Engineer: The target is Replication factor A protein 3 from Schizosaccharomyces pombe.

Target sequence: MERPTPRVTKDMLPECSGKTVRIVGKANQVEGETAKVDSNGSFDMHLTVDNTLEPNHFYEFVVSVKPDSSVQLLTCVDFGTDIDMEVYQKLVLFSHKYNSLFFE

Starting minibinder: SAIERAAERIIRNGFSARDIVRVQRRRGNRMSITLVRDGRTLRLEVDDDDEEEEDGDDGFFDRFFSSIRRAARRARQ

Folding the sequences together gives this model.
Amino acid sequence: MERPTPRVTKDMLPECSGKTVRIVGKANQVEGETAKVDSNGSFDMHLTVDNTLEPNHFYEFVVSVKPDSSVQLLTCVDFGTDIDMEVYQKLVLFSHKYNSLFFE
Amino acid sequence: SAIERAAERIIRNGFSARDIVRVQRRRGNRMSITLVRDGRTLRLEVDDDDEEEEDGDDGFFDRFFSSIRRAARRARQ
């Protein structure tokens, strides 16, 4: 099994330079090719030209974190409007605690 | 337990922890969990009936992932 893209919290992003990761959040303040994402905190994300993000929808974003710490969206999955971010953040934290289950 | 049965159902149906796409705390101590793999969806409602011995979501996830680990090892025997 190839390594799946890891899930991270917003606070982990500074340590992900040069990596591709998954993060769940809700896009706010979409302006042109940039969005502010709310994911237990806020970060800026560069969009692709053909992204259409629904208002009030949560997405799982697959992003590339560049060496300069900027975040580039690669693809996303619509998770709907009913995500409990506090519980989801714990899922992410425990996925790192039980890391081997996610790669086997 | 309900957690152990859920973990066994996950493994028996060909899923793994990596396939979890949604978790939601429902009313009471019920956790709603959705897994997706190869176009198949498994939806679970899991009551943690050991509430008194439990530190909320952290305890749930510890027991849940531990149970998945055990079920996966048994399935490989």

All structures and effects on binding here are computed predictions, not measurements.

The first design combines R18H, Q24F, S66E and R69V. Binder Arg18 rests against target Pro4 and Phe102, while binder Gln24 hydrogen-bonds to the target backbone at Asp82 and Asp84. Binder Ser66 and Arg69 both meet target Tyr98. What happens?

Analyst: The modelled interface deteriorates. His18 hydrogen-bonds to target Asn99, but Phe24 and Glu66 lose their predecessors' hydrogen bonds, and Val69 only grazes the target. Those losses may explain it, though no single swap can be blamed.

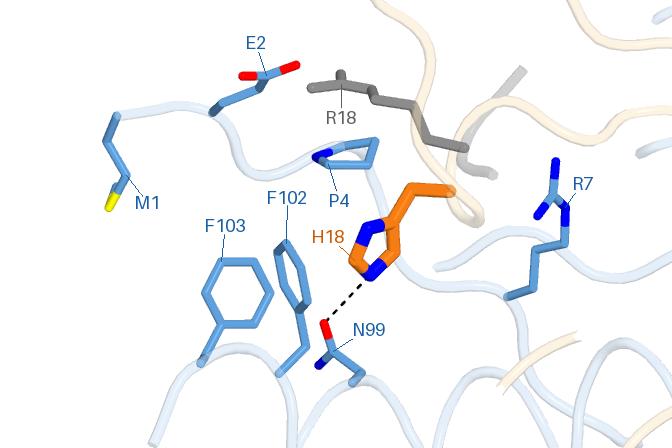
R18H near target Pro4, Asn99, Phe102 and Phe103, with the old side chain gray, the new one orange and target residues blue. The close-ups each come from a single predicted structure, whose polar contacts are dashed; the text goes by what most predictions agree on, which may be fewer bonds.

Engineer: What about R22N? Binder Arg22, in the first strand, hydrogen-bonds to the backbone of target Phe79.

Analyst: Predicted affinity is about the same, so the start remains the running best. Asn22 just brushes target Asp82 and Ile83. A new salt bridge from binder Arg26 to target Asp82 may offset the lost bond.

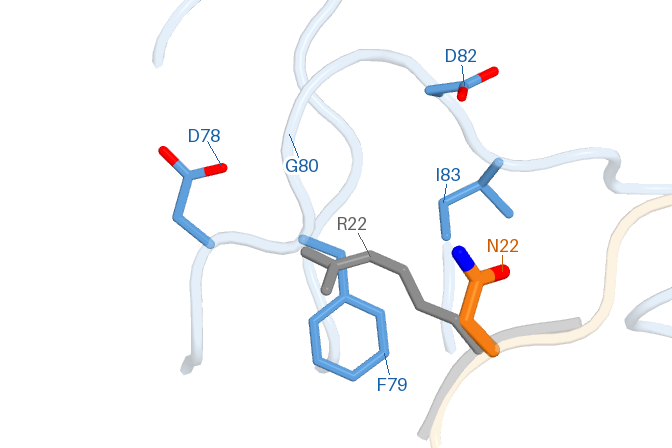
R22N near target Phe79, Asp82 and Ile83.

Engineer: And R22P, replacing that same partner of target Phe79?

Analyst: That is a poorer predicted binder. Pro22 nestles against target Val24, Phe79, Ile83 and Tyr88, but the bond to Phe79 goes, as does binder Gln24's bond to target Asp82. Proline is rigid and lacks a backbone NH, so it may distort the strand.

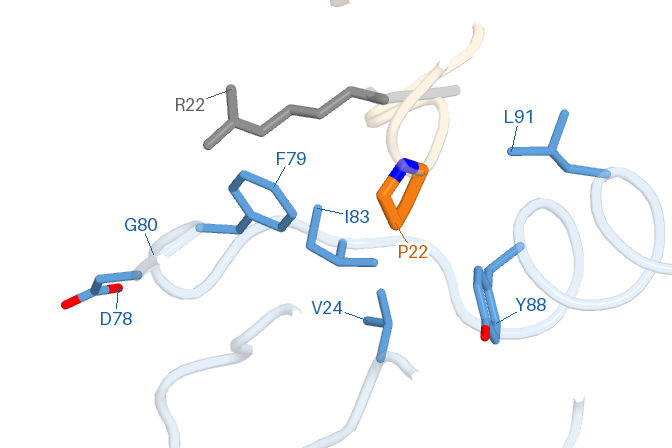
R22P among target Val24, Phe79, Ile83 and Tyr88.

Engineer: Next come A17I and R18I, in a binder loop. Ala17 touches target Leu101 and Phe102, and Arg18 touches target Pro4 and Phe102.

Analyst: The pair is expected to reduce affinity. Both isoleucines hydrogen-bond through their backbones to target Arg7, but the binder's first strand loses its bonds to target Phe79 and Asp82. The branched side chains may reposition the loop at the strand's expense.

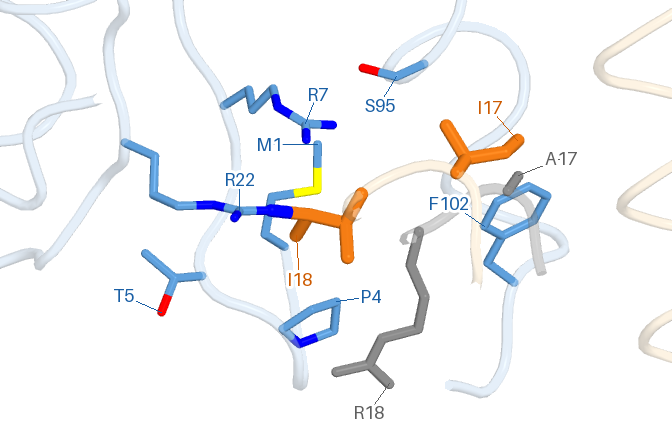
A17I and R18I near target Pro4, Arg7, Arg22 and Phe102.

Engineer: How about Q24N with A72R? Binder Gln24 bonds to the backbone of target Asp82 and Asp84, while Ala72, in the binder's second helix, has no steady contact.

Analyst: The modelled interface improves, and this becomes the running best. The shorter Asn24 keeps those bonds, Arg72 reaches lightly to target Ser100, Leu101 and Glu104, and binder Arg26 forms a salt bridge with target Asp82. Better pairing with the target's acidic residues may help, but the swaps' contributions are not separated here.

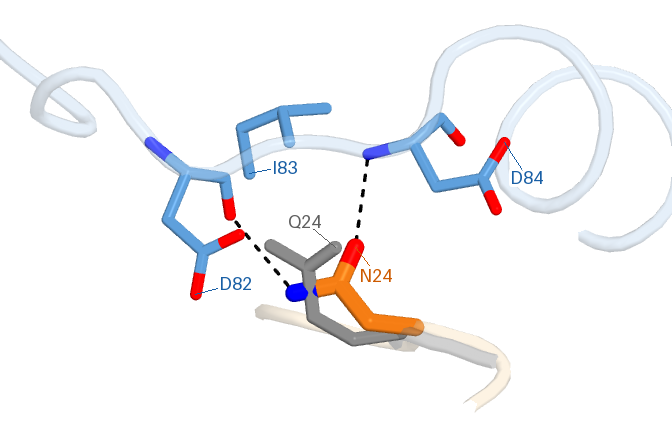
Q24N beside target Asp82, Ile83 and Asp84.

Engineer: Building on that, what does D62K do? Binder Asp62 lies against target Phe94, hydrogen-bonds to target Tyr98 and forms a salt bridge with target Lys97.

Analyst: It is expected to reduce affinity. Lys62 only skims Phe94 and Tyr98, and binder Ser66 also loses its bond to Tyr98. Reversing the charge probably turns attraction to Lys97 into repulsion.

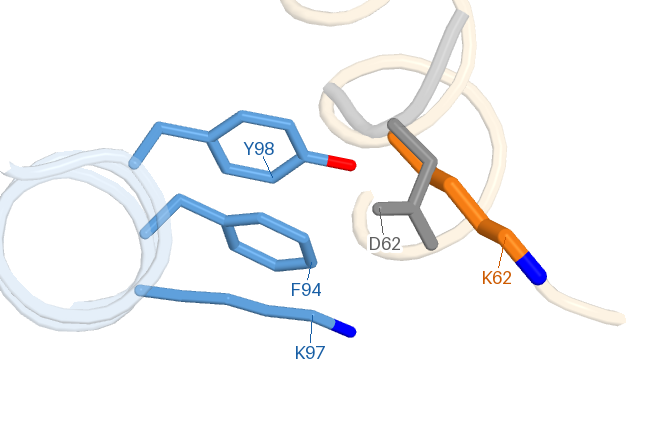
D62K beside target Phe94, Lys97 and Tyr98.

Engineer: Now consider V23T, N24F, G59S and R69A. Binder Val23 sits against target Val87, Tyr88 and Leu91, and Asn24 bonds to the target backbone. Binder Gly59 has no steady contact, while Arg69 lies along target Tyr98 and Leu101.

Analyst: This is a far poorer predicted binder. Thr23 and Phe24 make only faint contact, Ser59 makes nothing steady, and Ala69 keeps just Leu101. Phenylalanine's side chain cannot replace the amide's hydrogen bonds, which is one plausible cause among several simultaneous changes.

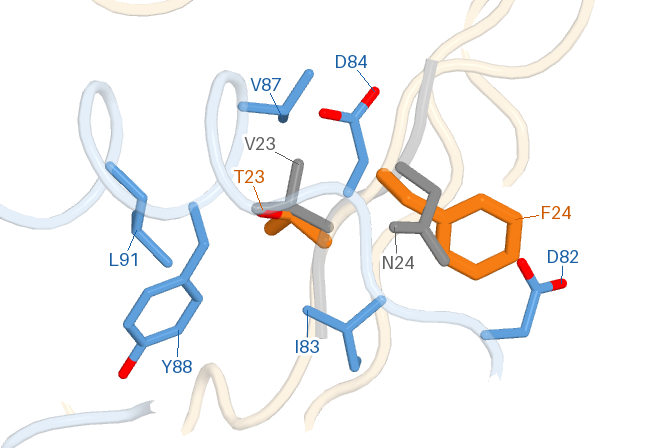
V23T and N24F near target Asp82, Asp84, Val87, Tyr88 and Leu91.

Engineer: What of N29G with D57L? Asn29, in the binder's second strand, has no steady contact, and Asp57, in its second helix, touches target Lys90.

Analyst: Predicted affinity is essentially unchanged, so the running best stands. Leu57 covers target Glu86, Val87 and Lys90, and binder Arg25 gains salt bridges to target Asp84 and Glu86. Contacts lost by binder Val23, Arg26 and Met31 may cancel those gains.

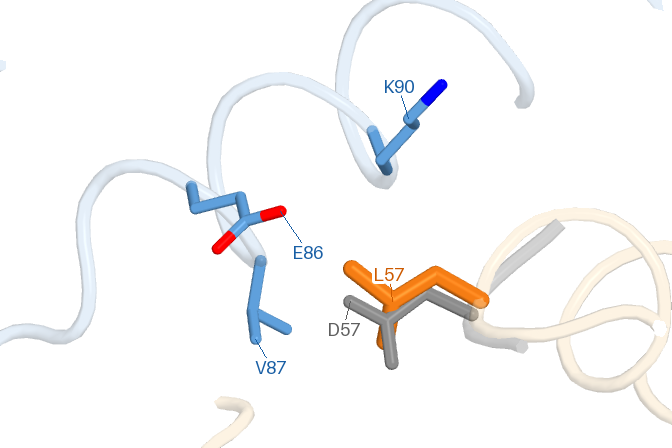
D57L beside target Glu86, Val87 and Lys90.

Engineer: And R76H? Binder Arg76, at the end of the second helix, only brushes target Glu104.

Analyst: The modelled interface deteriorates. His76 has no lasting contact, and binder Val23 loses target Leu91, though binder Arg72 settles against Glu104. Less positive charge near that glutamate might matter, but such light contact explains little.

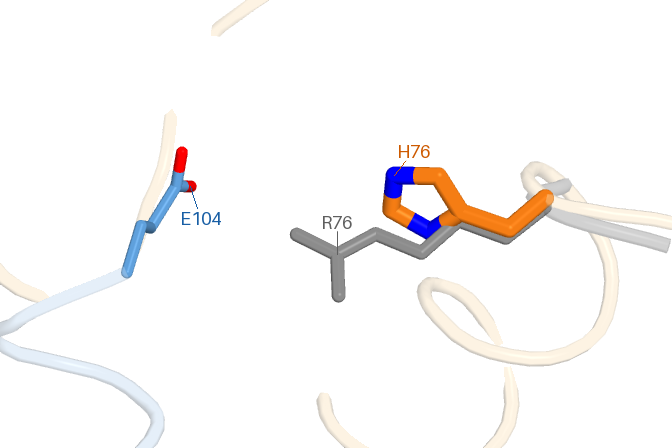
R76H near target Glu104.

Engineer: Take V23A, N24A, R26K and R72L together. In the binder, Val23 meets target Val87, Tyr88 and Leu91, Asn24 bonds to the target backbone, Arg26 pairs with target Asp82, and Arg72 grazes target Ser100, Leu101 and Glu104.

Analyst: Predicted binding comes out about level, and the swaps are not kept. The binder shifts position. Ala23 loses contact, Ala24 meets target Val87, the Lys26 backbone bonds to target Asp84, and Leu72 finds target Phe103. The new arrangement may compensate, so this says little about each swap in the original pose.

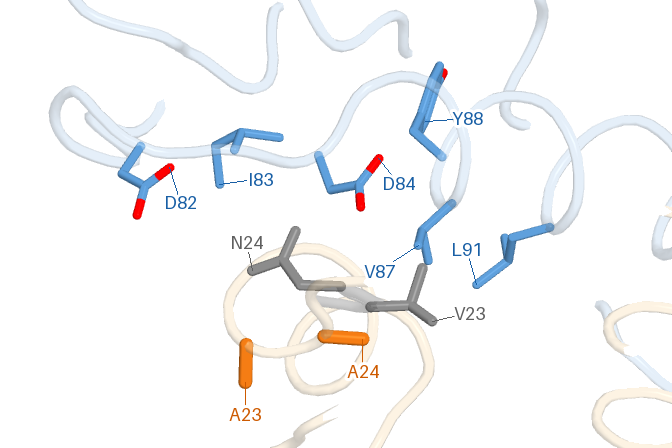
V23A and N24A near target Asp82, Asp84, Val87, Tyr88 and Leu91.

Engineer: What about D58M, F61Y, S66I and R72I, all in the binder's second helix? Asp58 forms a salt bridge with target Lys90, and Phe61 sits among target Val87, Lys90, Leu91 and Phe94. Ser66 bonds to target Tyr98, and Arg72 skims the target's C-terminal end.

Analyst: These are expected to reduce affinity greatly. The binder can no longer be placed reliably, so new contacts cannot be read. Putting a hydroxyl into a hydrophobic patch and removing a salt bridge are both plausible causes, but neither is isolated.

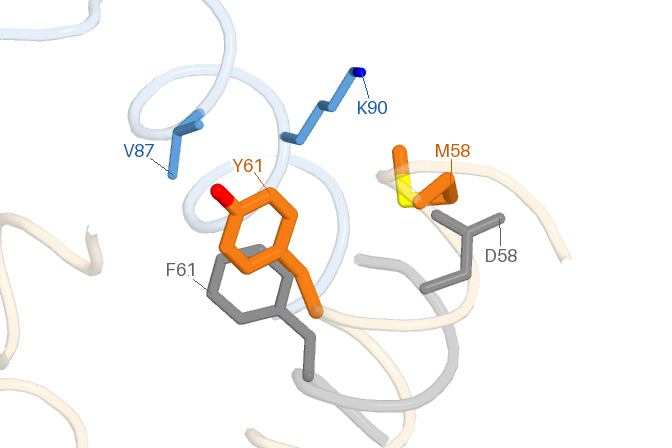
F61Y and D58M near target Val87 and Lys90, with the old binder laid onto the new pose.

Engineer: And R72L alone, replacing the arginine that lightly touches target Ser100, Leu101 and Glu104?

Analyst: It makes a poorer predicted binder. Leu72 merely grazes Leu101. A long, positive side chain seems to suit the area near Glu104 in this pose, whereas the earlier design that tolerated leucine had shifted.

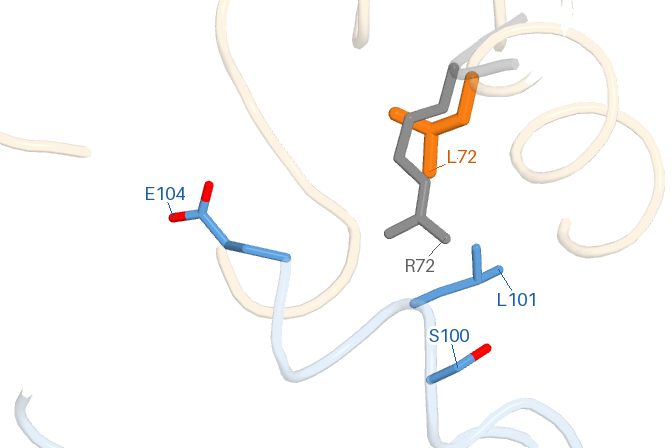
R72L near target Ser100, Leu101 and Glu104.

Engineer: How do M31V and D58E fare? Met31, in the binder's second strand, touches target Val87, and binder Asp58 meets target Lys90 and Phe94.

Analyst: Together they are expected to reduce affinity. Glu58 preserves the aspartate's contacts, salt bridge included, but Val31 falls out of reach and binder Val23 loses target Leu91. Thinner hydrophobic packing may be responsible, though the longer glutamate could also contribute.

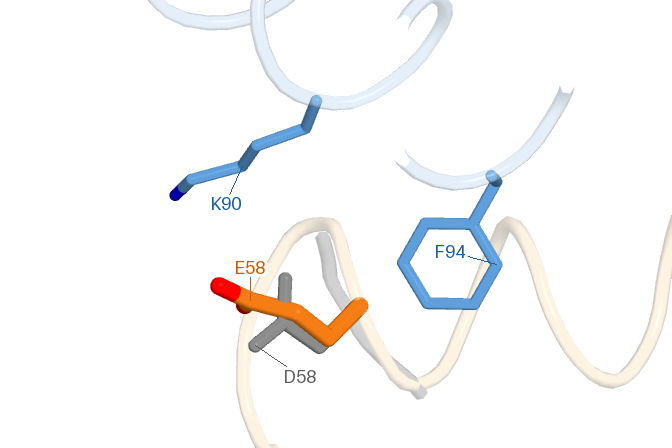
D58E beside target Lys90 and Phe94.

Engineer: What does V21Q do? Val21, in the binder's first strand, has only marginal contact with target Arg7 and Phe79.

Analyst: The modelled interface improves slightly, giving a new running best. Gln21 lies against Phe79, and its backbone hydrogen-bonds to target Tyr88. The longer side chain probably reaches the ring more easily and helps seat the strand.

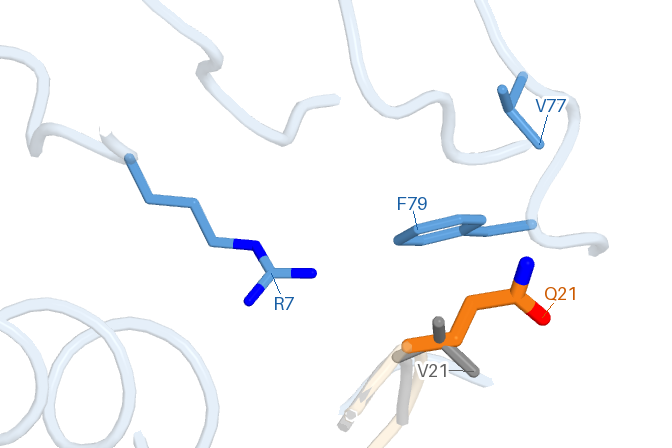
V21Q near target Arg7, Val77 and Phe79.

Engineer: From there, what about D57L by itself? Binder Asp57 now only skims target Val87 and Lys90.

Analyst: Expected affinity hardly moves, and the running best stays. Leu57 again covers target Glu86, Val87 and Lys90, but binder Phe65 loses target Leu91 and binder Ile68 loses target Leu101. The helix seems to trade packing in one place for packing in another.

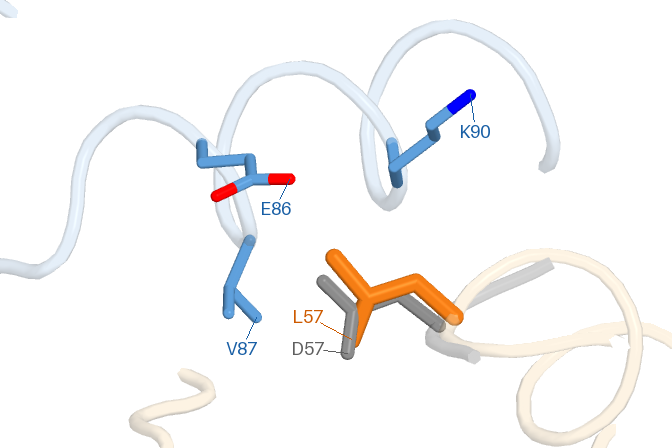
D57L near target Glu86, Val87 and Lys90.

Engineer: And N29G, E51G, D57L and F64L together? Binder Asp57 has that same light contact, while binder Asn29, Glu51 in a loop and Phe64 in the second helix have no steady target partners.

Analyst: This is a slightly better predicted binder and becomes the running best. Of the new residues, only Leu57 engages the target, at Glu86, Val87 and Lys90. Binder Arg25 gains salt bridges to target Asp84 and Glu86, while binder Met31 and Ser66 lose their contacts. D57L was neutral alone, so the other swaps may help indirectly, but the contacts do not show how.

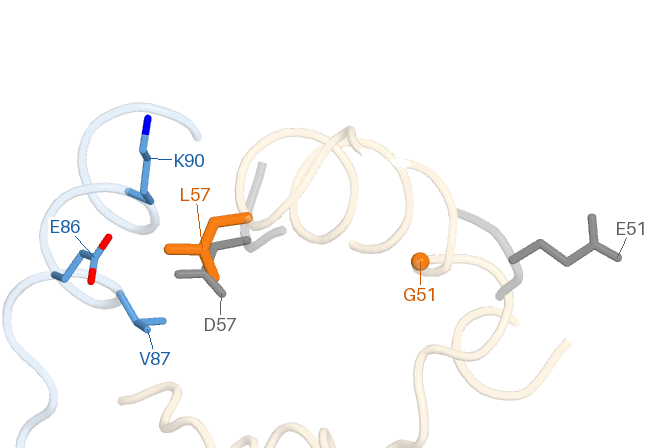
D57L and E51G, with target Glu86, Val87 and Lys90.

Engineer: Which design is best overall?

Analyst: That one, carrying V21Q, Q24N, N29G, E51G, D57L, F64L and A72R. It is a far better predicted binder than the start, and its interface is modelled with confidence.

Final sequence: SAIERAAERIIRNGFSARDIQRVNRRRGGRMSITLVRDGRTLRLEVDDDDGEEEDGLDGFFDRLFSSIRRARRRARQ

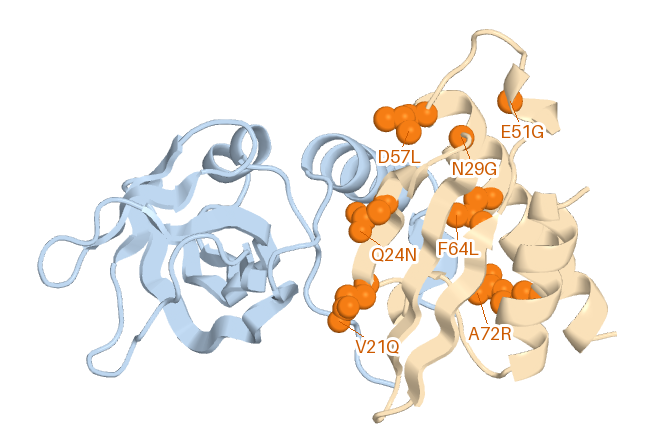
The final complex, with the target pale blue, the binder pale orange and side chains that differ from the start as orange spheres.

Engineer: So what does this target want from a binder?

Analyst: The predictions favor hydrophobic cover for target Val87, Leu91, Phe94, Tyr98 and Leu101, supplied chiefly by binder Phe61 and Phe65 with the long side chain of Arg69, though none of these is changed alone. Around that core they favor matched charges. Acidic binder residues at 58 and 62 face target Lys90 and Lys97, and binder arginines at 25, 26 and 72 meet target Asp82, Asp84, Glu86 and Glu104.

Along the binder's first strand, they favor glutamine at 21 against target Phe79, a small hydrophobic residue at 23, and residues such as Arg22 and Asn24 that hydrogen-bond to the target backbone. In this pose they disfavor proline at binder position 22, lysine at 62, leucine at 72 and histidine at 76. Isoleucines at 17 and 18, phenylalanine at 24 and tyrosine at 61 also warrant caution, although they appear only in combinations. Extra contact at one position is often paid for at another, so the predictions favor additions that leave the existing hydrogen bonds and packing largely intact.